# Designing a minibinder for a DUF2917 domain

A tryptophan sits in the middle of a β-strand surface on the DUF2917 domain-containing protein from Chitinimonas taiwanensis, flanked by nonpolar side chains and an aspartate. A 70-residue minibinder is designed against this surface. Every structure and outcome here is computed, and none is measured.

Target: MQQSYRLSKESLLTLPTRAGSCIAVESGVIWFTAAGADIVLGRGHSYQLAQDEALLIQALADTHFSLRSEARTPNLPLRLANLFGRNKLLSH

Starting binder: MLEEYVYRLSDGRATLERRREFPSLAAARRAARRVAQRVIPLLGLREVIMEIEDPGGRRVRLRFRPRRAQ

Here is the predicted structure of the unmutated complex.
Amino acid sequence: MQQSYRLSKESLLTLPTRAGSCIAVESGVIWFTAAGADIVLGRGHSYQLAQDEALLIQALADTHFSLRSEARTPNLPLRLANLFGRNKLLSH
Amino acid sequence: MLEEYVYRLSDGRATLERRREFPSLAAARRAARRVAQRVIPLLGLREVIMEIEDPGGRRVRLRFRPRRAQ
């Protein structure tokens, strides 16, 4: 799943991300911290995230970037099944 | 032990500020250099000023310029 973001120069965005997601910059420059490291990306560069975290992204120029999330399923269907209790009963 | 430092990046007209945690001022200075060295070529800047404020309120001002090829 891919989402696009536009930031004006000097603006901030808090972006929740999952491990395996990829940030790719189409134009501009962003600065953020991931897993304790400073990452600076410009046009044509991308970075794959190593862990789940909320990134604080700062635009150093007017920026257009995308976030592509891996389709690793959270346990939403299992959580809904546990909420109703049907999954255990239906297994028998 | 991680402590909060305040980073300020300036290009002479605008200042961008954010907070980061580091185990020491030396770690904060190394991180500031790495950021500056990436930012300068991407934005075509002649220099970047990084100001670091440590937890005790002391400020260190670092000036970075473009690395020349070769």

The binder meets the target's Trp31 and its surroundings with two strands and a helix. Each round mutates the baseline, the best design so far, and is compared with it.

## Round 1

The binder's leucine 42 goes to glutamate, methionine 50 to valine and valine 60 to arginine. Helix residue Leu42 rests on target Val29 and Gly42, Met50 grazes Trp31, and Val60 has no consistent partner.

By the model, this variant is less likely to bind. Its placement is uncertain, perhaps because a charge suits the nonpolar patch poorly.

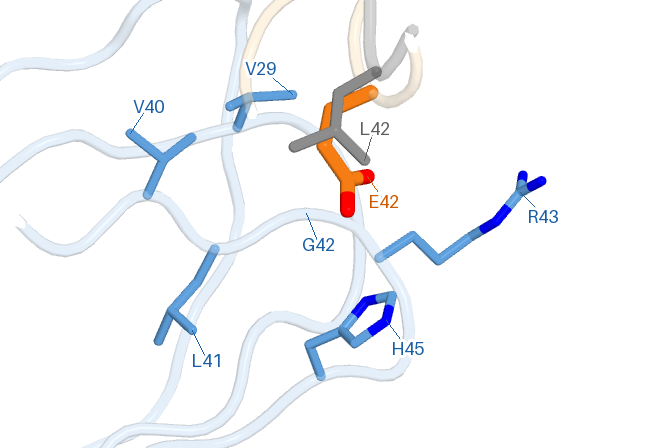
Leucine 42 to glutamate near target Val29 and Gly42, with the old side chain gray, the new one orange and the target blue. Throughout, dashed lines are the polar contacts of just the one model drawn; the discussion ignores those that don't recur across predictions.

## Round 2

Arginine 18 changes to methionine, arginine 20 to glutamine and alanine 31 to leucine. On the binder's second strand, Arg18 lies against target Trp31 and hydrogen-bonds to its backbone and Thr33, while Arg20 salt-bridges to Asp38 and bonds to the Gly36 backbone. Binder Ala31 brushes Asp38.

Binding becomes far less likely in the model, and no reliable pose emerges. Losing both arginines' polar bonds is a plausible cause.

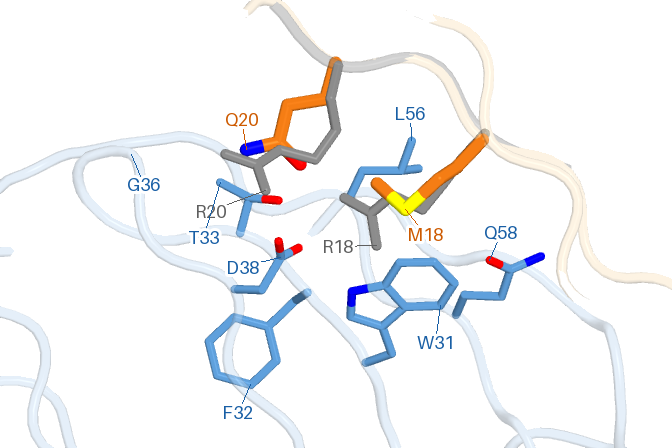
Arginine 18 to methionine and arginine 20 to glutamine, overlaid on the earlier pose by target Trp31 and Asp38.

## Round 3

Leucine 9 becomes tyrosine, with valine 39 to methionine and arginine 61 to glutamate. Binder Leu9 leans on target Trp31, Val39 touches Val40 and Leu60, and Arg61 has no regular contact.

The modelled chance of binding is about the same, so the baseline stays. Tyr9 only skims Trp31, while Met39 trades Val40 for it. Binder Arg18 gains a bond to the target's Leu56 backbone, but binder Arg13 nears the like-charged Lys9. Gains and losses may cancel.

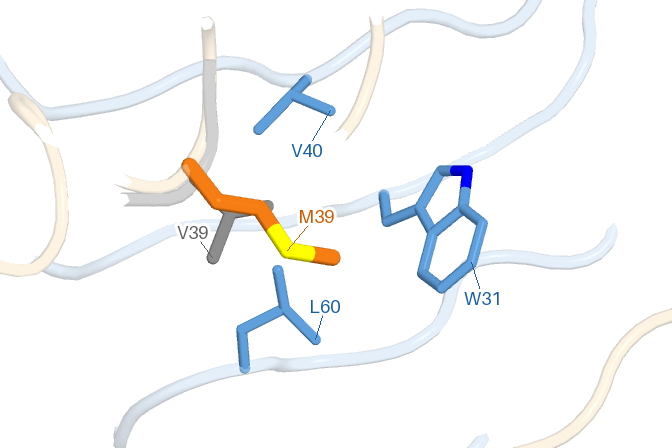
Valine 39 to methionine among target Trp31, Val40 and Leu60.

## Round 4

This round takes arginine 18 to lysine, arginine 20 to tyrosine and arginine 34 to asparagine. The first two bond around target Trp31 and Asp38; helix residue Arg34 just reaches Asp38.

The model finds the variant far less likely to bind and cannot place it confidently. Lysine keeps the charge at 18, so arginine's broad, flat hydrogen-bonding group may matter, though the other mutations could be responsible.

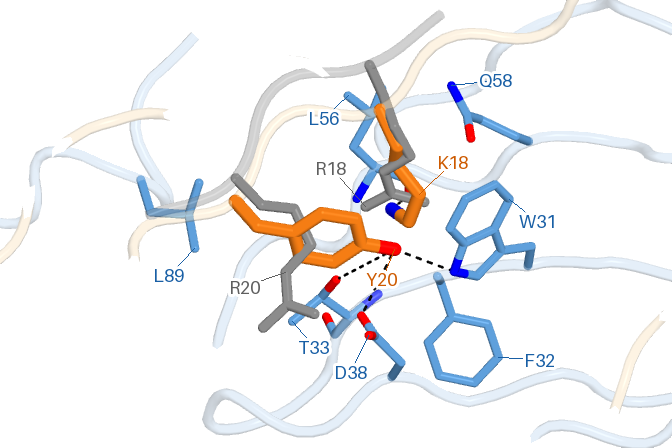
Arginine 18 to lysine and arginine 20 to tyrosine near target Trp31, Thr33 and Asp38.

## Round 5

The mutations are tyrosine 7 to tryptophan, arginine 18 to phenylalanine and arginine 34 to isoleucine. Binder Tyr7, on the first strand, joins Arg18 against target Trp31; Arg34 grazes Asp38.

Predicted binding is far less likely, with no dependable pose. Rings could cover Trp31, but phenylalanine cannot supply arginine's hydrogen bonds.

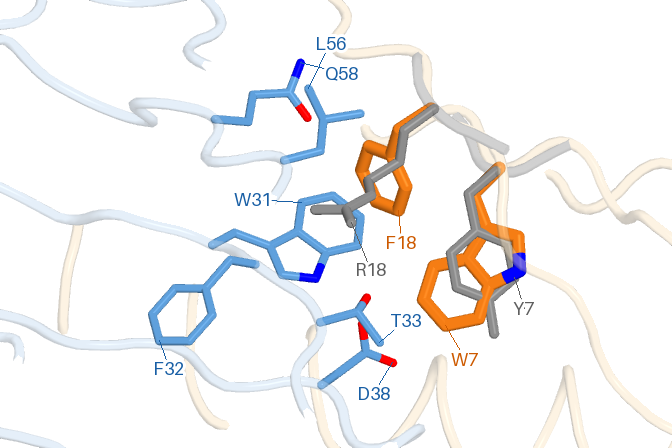
Arginine 18 to phenylalanine and tyrosine 7 to tryptophan, overlaid on the earlier pose at target Trp31.

## Round 6

Glutamate 17 goes to arginine and arginine 20 to methionine. Binder Glu17 lightly touches target Gln58, and Arg20 pairs with Asp38.

This design is less likely to bind, by the model, and its position is unresolved. With Arg18 retained, the missing salt bridge is a reasonable suspect.

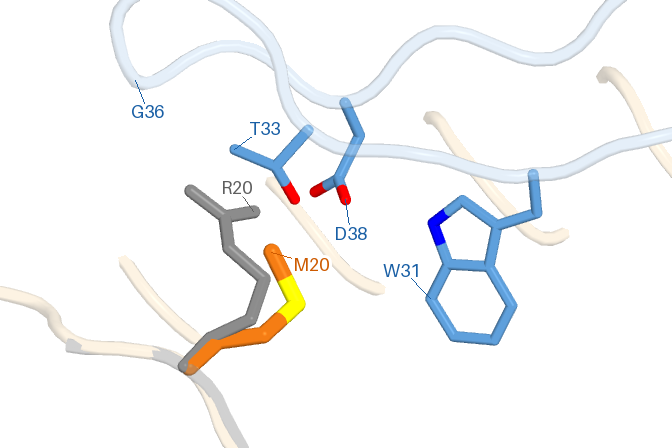
Arginine 20 to methionine, overlaid on the earlier pose beside target Gly36 and Asp38.

## Round 7

Here arginine 18 changes to threonine and arginine 34 to asparagine. The former bonds to target Trp31 and Thr33; the latter skims Asp38.

The model rates binding less likely and settles on no pose. Threonine is probably too short to reach arginine's partners.

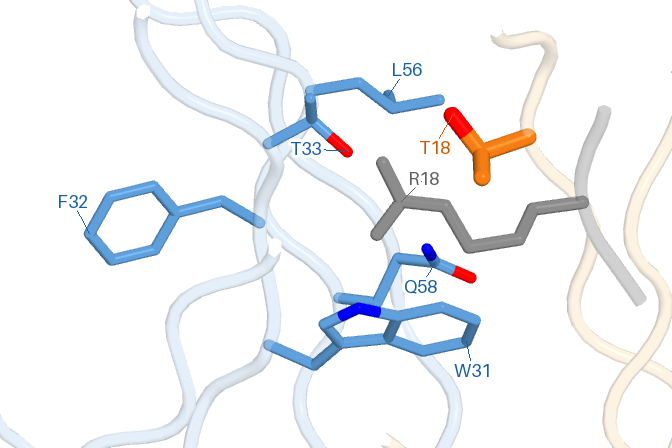
Arginine 18 to threonine near target Trp31 and Thr33.

## Round 8

Tyrosine 7 to glutamine accompanies arginine 18 to glutamine. Both original side chains lie against target Trp31.

Binding is computed to be less likely, and the arrangement is uncertain. Glutamines can hydrogen-bond, but presumably cover less of the tryptophan.

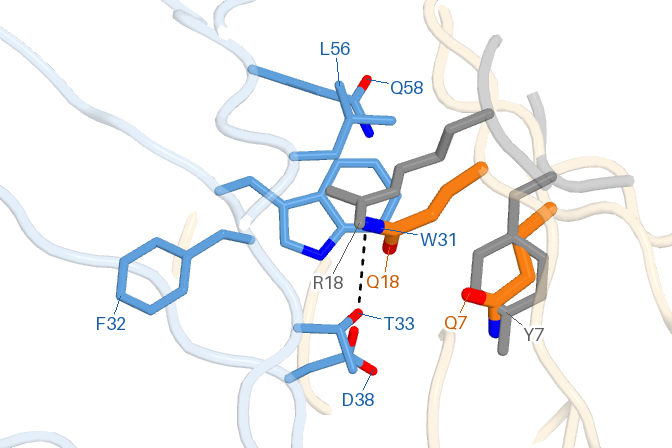
Arginine 18 and tyrosine 7, each changed to glutamine, around target Trp31.

## Round 9

Tyrosine 7 goes to serine and alanine 31 to tyrosine. Binder Tyr7 contacts target Trp31, while Ala31, on the helix, brushes Asp38.

By the model, the pair is less likely to bind. No trustworthy pose shows why, but serine may uncover Trp31, or the new ring may crowd Asp38.

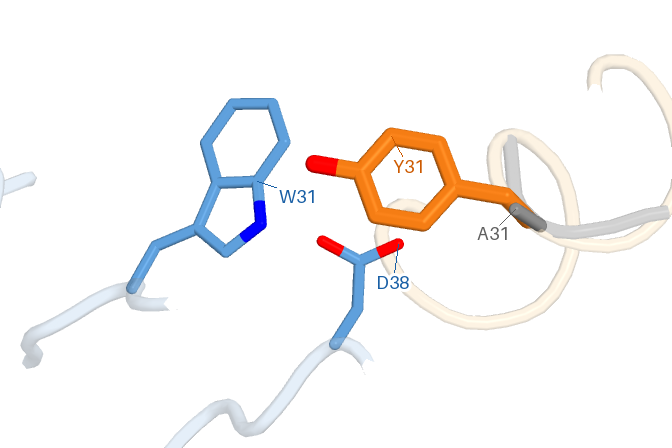
Alanine 31 to tyrosine, overlaid on the earlier pose near target Trp31 and Asp38.

## Round 10

The binder takes glutamate 17 to histidine and leucine 43 to proline. Glu17 grazes target Gln58, and helix residue Leu43 rests on Val29.

The variant comes out less likely to bind in the model, without a firm placement. Proline could both distort the helix and shorten its reach to Val29.

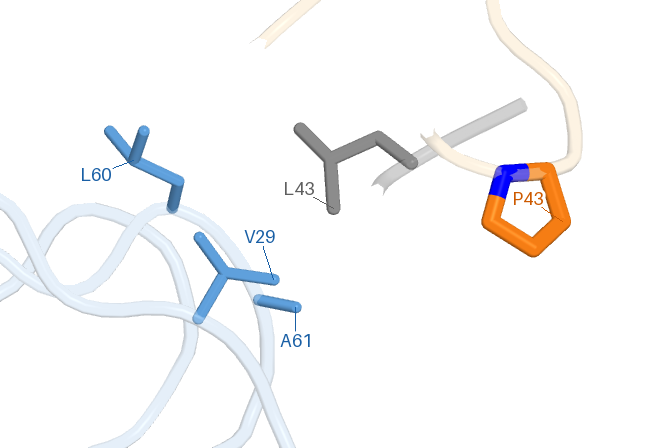
Leucine 43 to proline, overlaid on the earlier pose by target Val29 and Leu60.

## Round 11

Leucine 16 changes to methionine and glutamate 17 to lysine. On the binder's second strand, Leu16 contacts target Glu10, Gln58 and Leu60, while Glu17 skims Gln58.

The model finds this design more likely to bind, and it becomes the baseline. Both positions keep their partners, and binder Arg18 adds a bond to the target's Leu56 backbone. That bond brought no net gain in round 3, so the contacts leave the improvement largely unexplained.

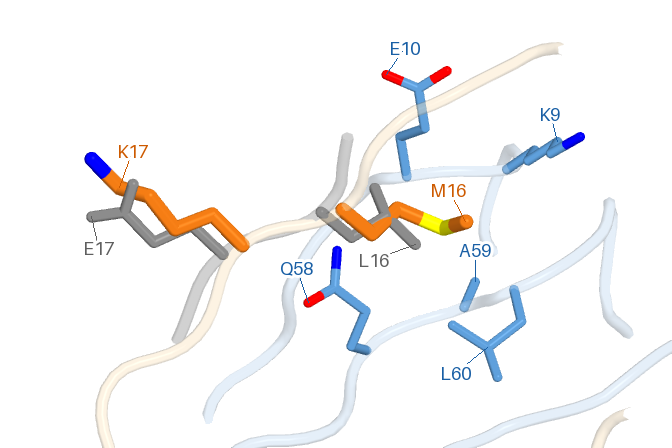
Leucine 16 to methionine and glutamate 17 to lysine near target Glu10, Gln58 and Leu60.

## Round 12

Lysine 17 goes to arginine and leucine 43 to asparagine. Binder Lys17 just reaches target Gln58; Leu43 covers Val29.

Binding is far less likely by the model, which yields no reliable pose. Since position 17 keeps its charge, the polar group facing Val29 seems the likelier cause.

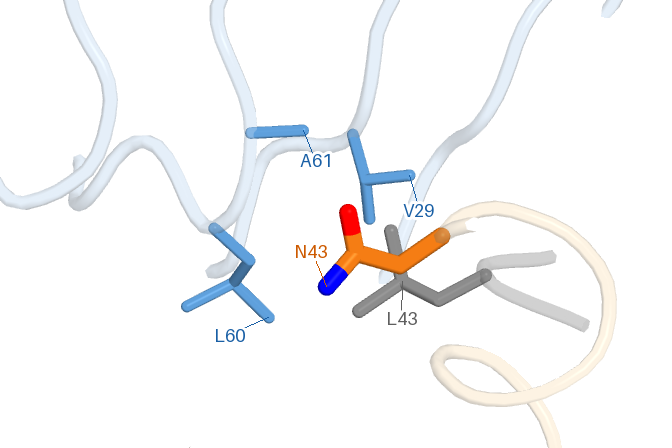
Leucine 43 to asparagine near target Val29, Leu60 and Ala61.

## Round 13

This round pairs tyrosine 7 to glutamate with lysine 17 to phenylalanine. Binder Tyr7 lies against target Trp31, and Lys17 brushes Gln58.

The result is far less likely to bind, by the model. Phe17 makes a backbone hydrogen bond to Gln58, but Glu7 hardly meets Trp31. Lost ring packing, or an acid near target Asp38, may outweigh the new bond.

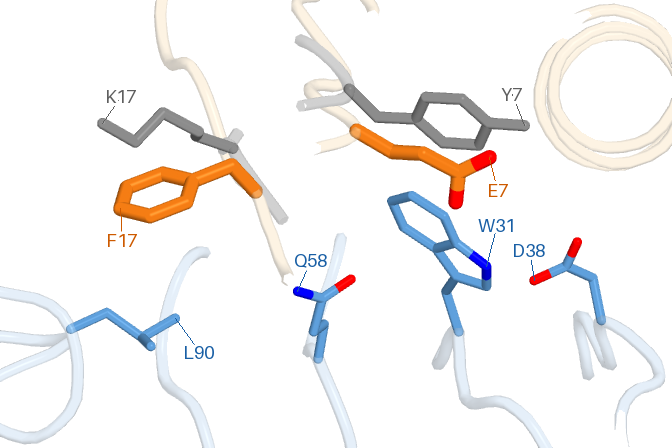
Lysine 17 to phenylalanine and tyrosine 7 to glutamate, with target Gln58, Trp31 and Asp38.

## Round 14

Valine 6 changes to isoleucine, methionine 16 to phenylalanine and leucine 42 to tyrosine. Binder Val6 has no steady partner, Met16 touches target Glu10, Gln58 and Leu60, and Leu42 touches Val29 and Gly42.

The model makes this design far more likely to bind, and all three mutations carry forward. Ile6 stays off the interface, while Phe16 adds target Lys9. Tyr42 spreads onto Val40, Leu41 and His45, hydrogen-bonding to His45 and the Gly42 backbone. Broader coverage by the rings probably helps, though their shares cannot be separated.

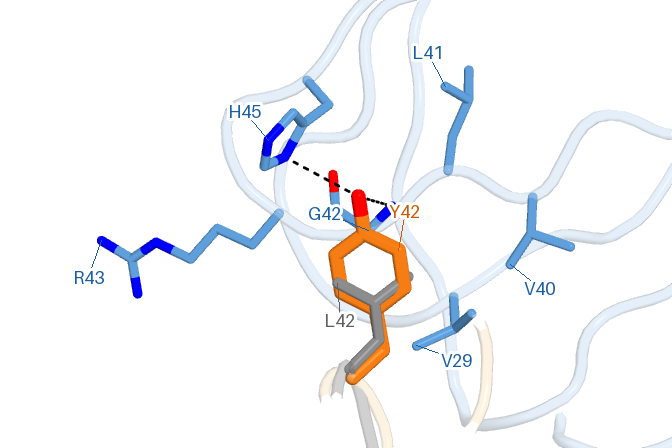
Leucine 42 to tyrosine against target Val29, Val40, Leu41, Gly42 and His45.

## Round 15

The mutations are proline 41 to arginine, in the binder's helix, and proline 66 to arginine, in a loop. Neither proline consistently touches the target.

By the model, binding is more likely, and this becomes the baseline. The arginines make no steady contact either, and Tyr42 loses its hydrogen bonds, so the contacts offer no explanation. Removing a proline may steady the helix.

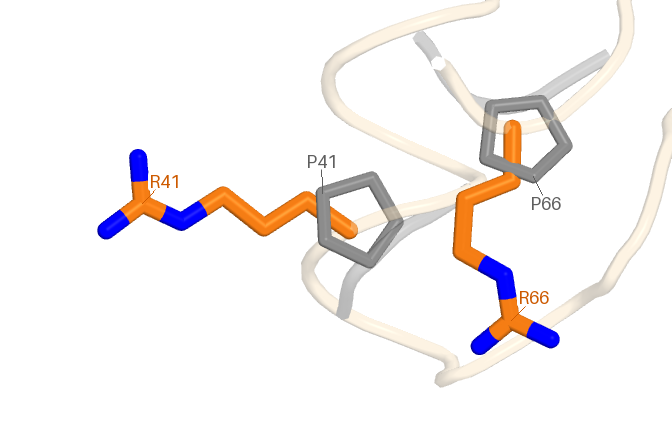
Proline 41 to arginine and proline 66 to arginine, with no target residue close enough to draw.

## Round 16

Aspartate 11 goes to serine and leucine 43 to phenylalanine. Binder Asp11, in a loop, salt-bridges to target Lys9; Leu43 rests on Val29.

This variant is far less likely to bind in the model. Ser11 scarcely touches Lys9. Phe43 additionally reaches target Leu60 and Ala61, but binder Val39 loses Val40 and Leu60. The broken salt bridge, displaced packing or both may be responsible.

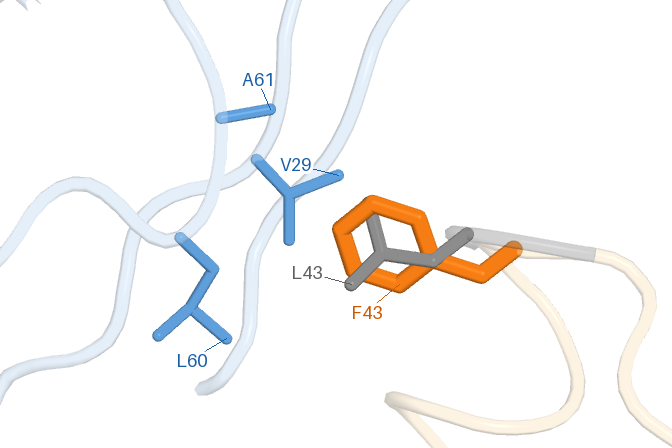
Leucine 43 to phenylalanine against target Val29, Leu60 and Ala61.

## Round 17

Phenylalanine 16 changes to isoleucine, valine 35 to isoleucine and tyrosine 42 to glutamate. Binder Phe16 spans target Lys9, Glu10, Gln58 and Leu60; Val35 touches Trp31 and Asp38; Tyr42 covers the patch around Val29.

The model judges binding far less likely. Ile35 keeps its partners, but Ile16 loses Lys9, Glu42 retains only Val29 and Gly42, and binder Arg18 loses its bond to the Trp31 backbone. Reduced coverage fits the result, and glutamate at 42 also accompanied round 1's decline.

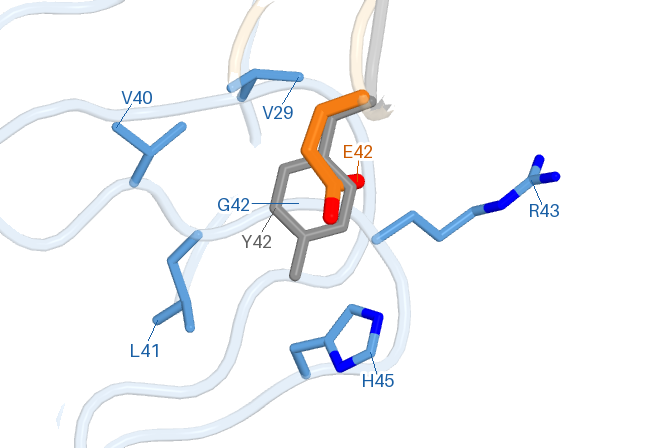
Tyrosine 42 to glutamate near target Val29, Val40, Gly42 and His45.

## Round 18

Aspartate 11 goes to glutamate, arginine 18 to methionine and valine 39 to tryptophan. Binder Asp11 pairs with target Lys9, and Val39 touches Val40 and Leu60. Arg18 now lies on Trp31 and Phe32, bonding to the Trp31 and Leu56 backbones.

Modelled binding is far less likely, with no secure pose. Methionine cannot make those bonds, and tryptophan may overfill valine's space.

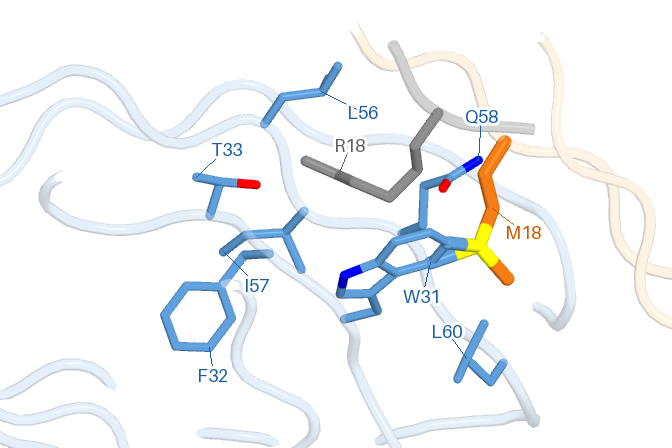
Arginine 18 to methionine near target Trp31, Phe32 and Leu56.

## Round 19

Arginine 18 to isoleucine comes with arginine 38 to tyrosine. Binder Arg18 bonds to the target's Trp31 and Leu56 backbones, while helix residue Arg38 rests on Val40.

The design is far less likely to bind, by the model, and its placement is uncertain. Losing Arg18's bonds is again the plausible reason.

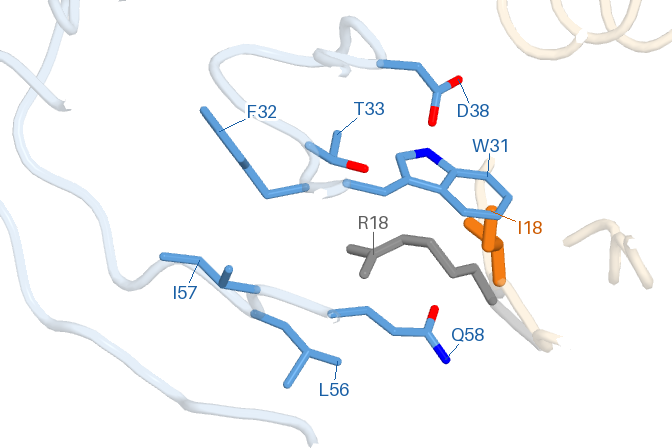
Arginine 18 to isoleucine, overlaid on the earlier pose by target Trp31, Phe32 and Leu56.

## The final design

The best design is round 15's, carrying Ile6, Phe16, Lys17, Arg41, Tyr42 and Arg66. Its predicted interface is confident, and by the model it is far more likely to bind than the starting design.

Final binder: MLEEYIYRLSDGRATFKRRREFPSLAAARRAARRVAQRVIRYLGLREVIMEIEDPGGRRVRLRFRRRRAQ

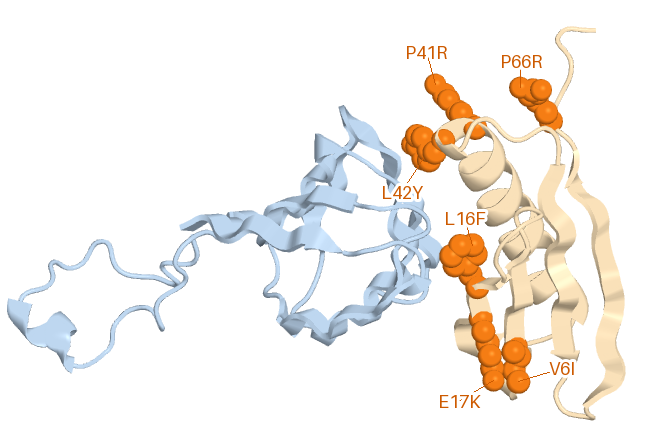
The final complex, with the target pale blue, the binder pale orange and mutated side chains as orange spheres.

## What this target wants

The predictions favor surrounding target Trp31 with binder Tyr7, Leu9, Val35 and Arg18, the arginine also bonding to the target's backbone. Every variant replacing Arg18 or Tyr7 fares worse, although none changes either alone. Complementary charges flank this center: binder Arg20 meets target Asp38, and binder Asp11 meets target Lys9.

They also favor aromatic rings at binder positions 16, over target Gln58 and Leu60, and 42, over the patch from Val29 to His45. Beside them, binder Val39 and Leu43 supply moderately sized nonpolar packing.

The predictions argue against dropping either salt bridge, shrinking Tyr7, placing an acid at 42, or putting proline, a polar group or possibly a bulky ring at 43.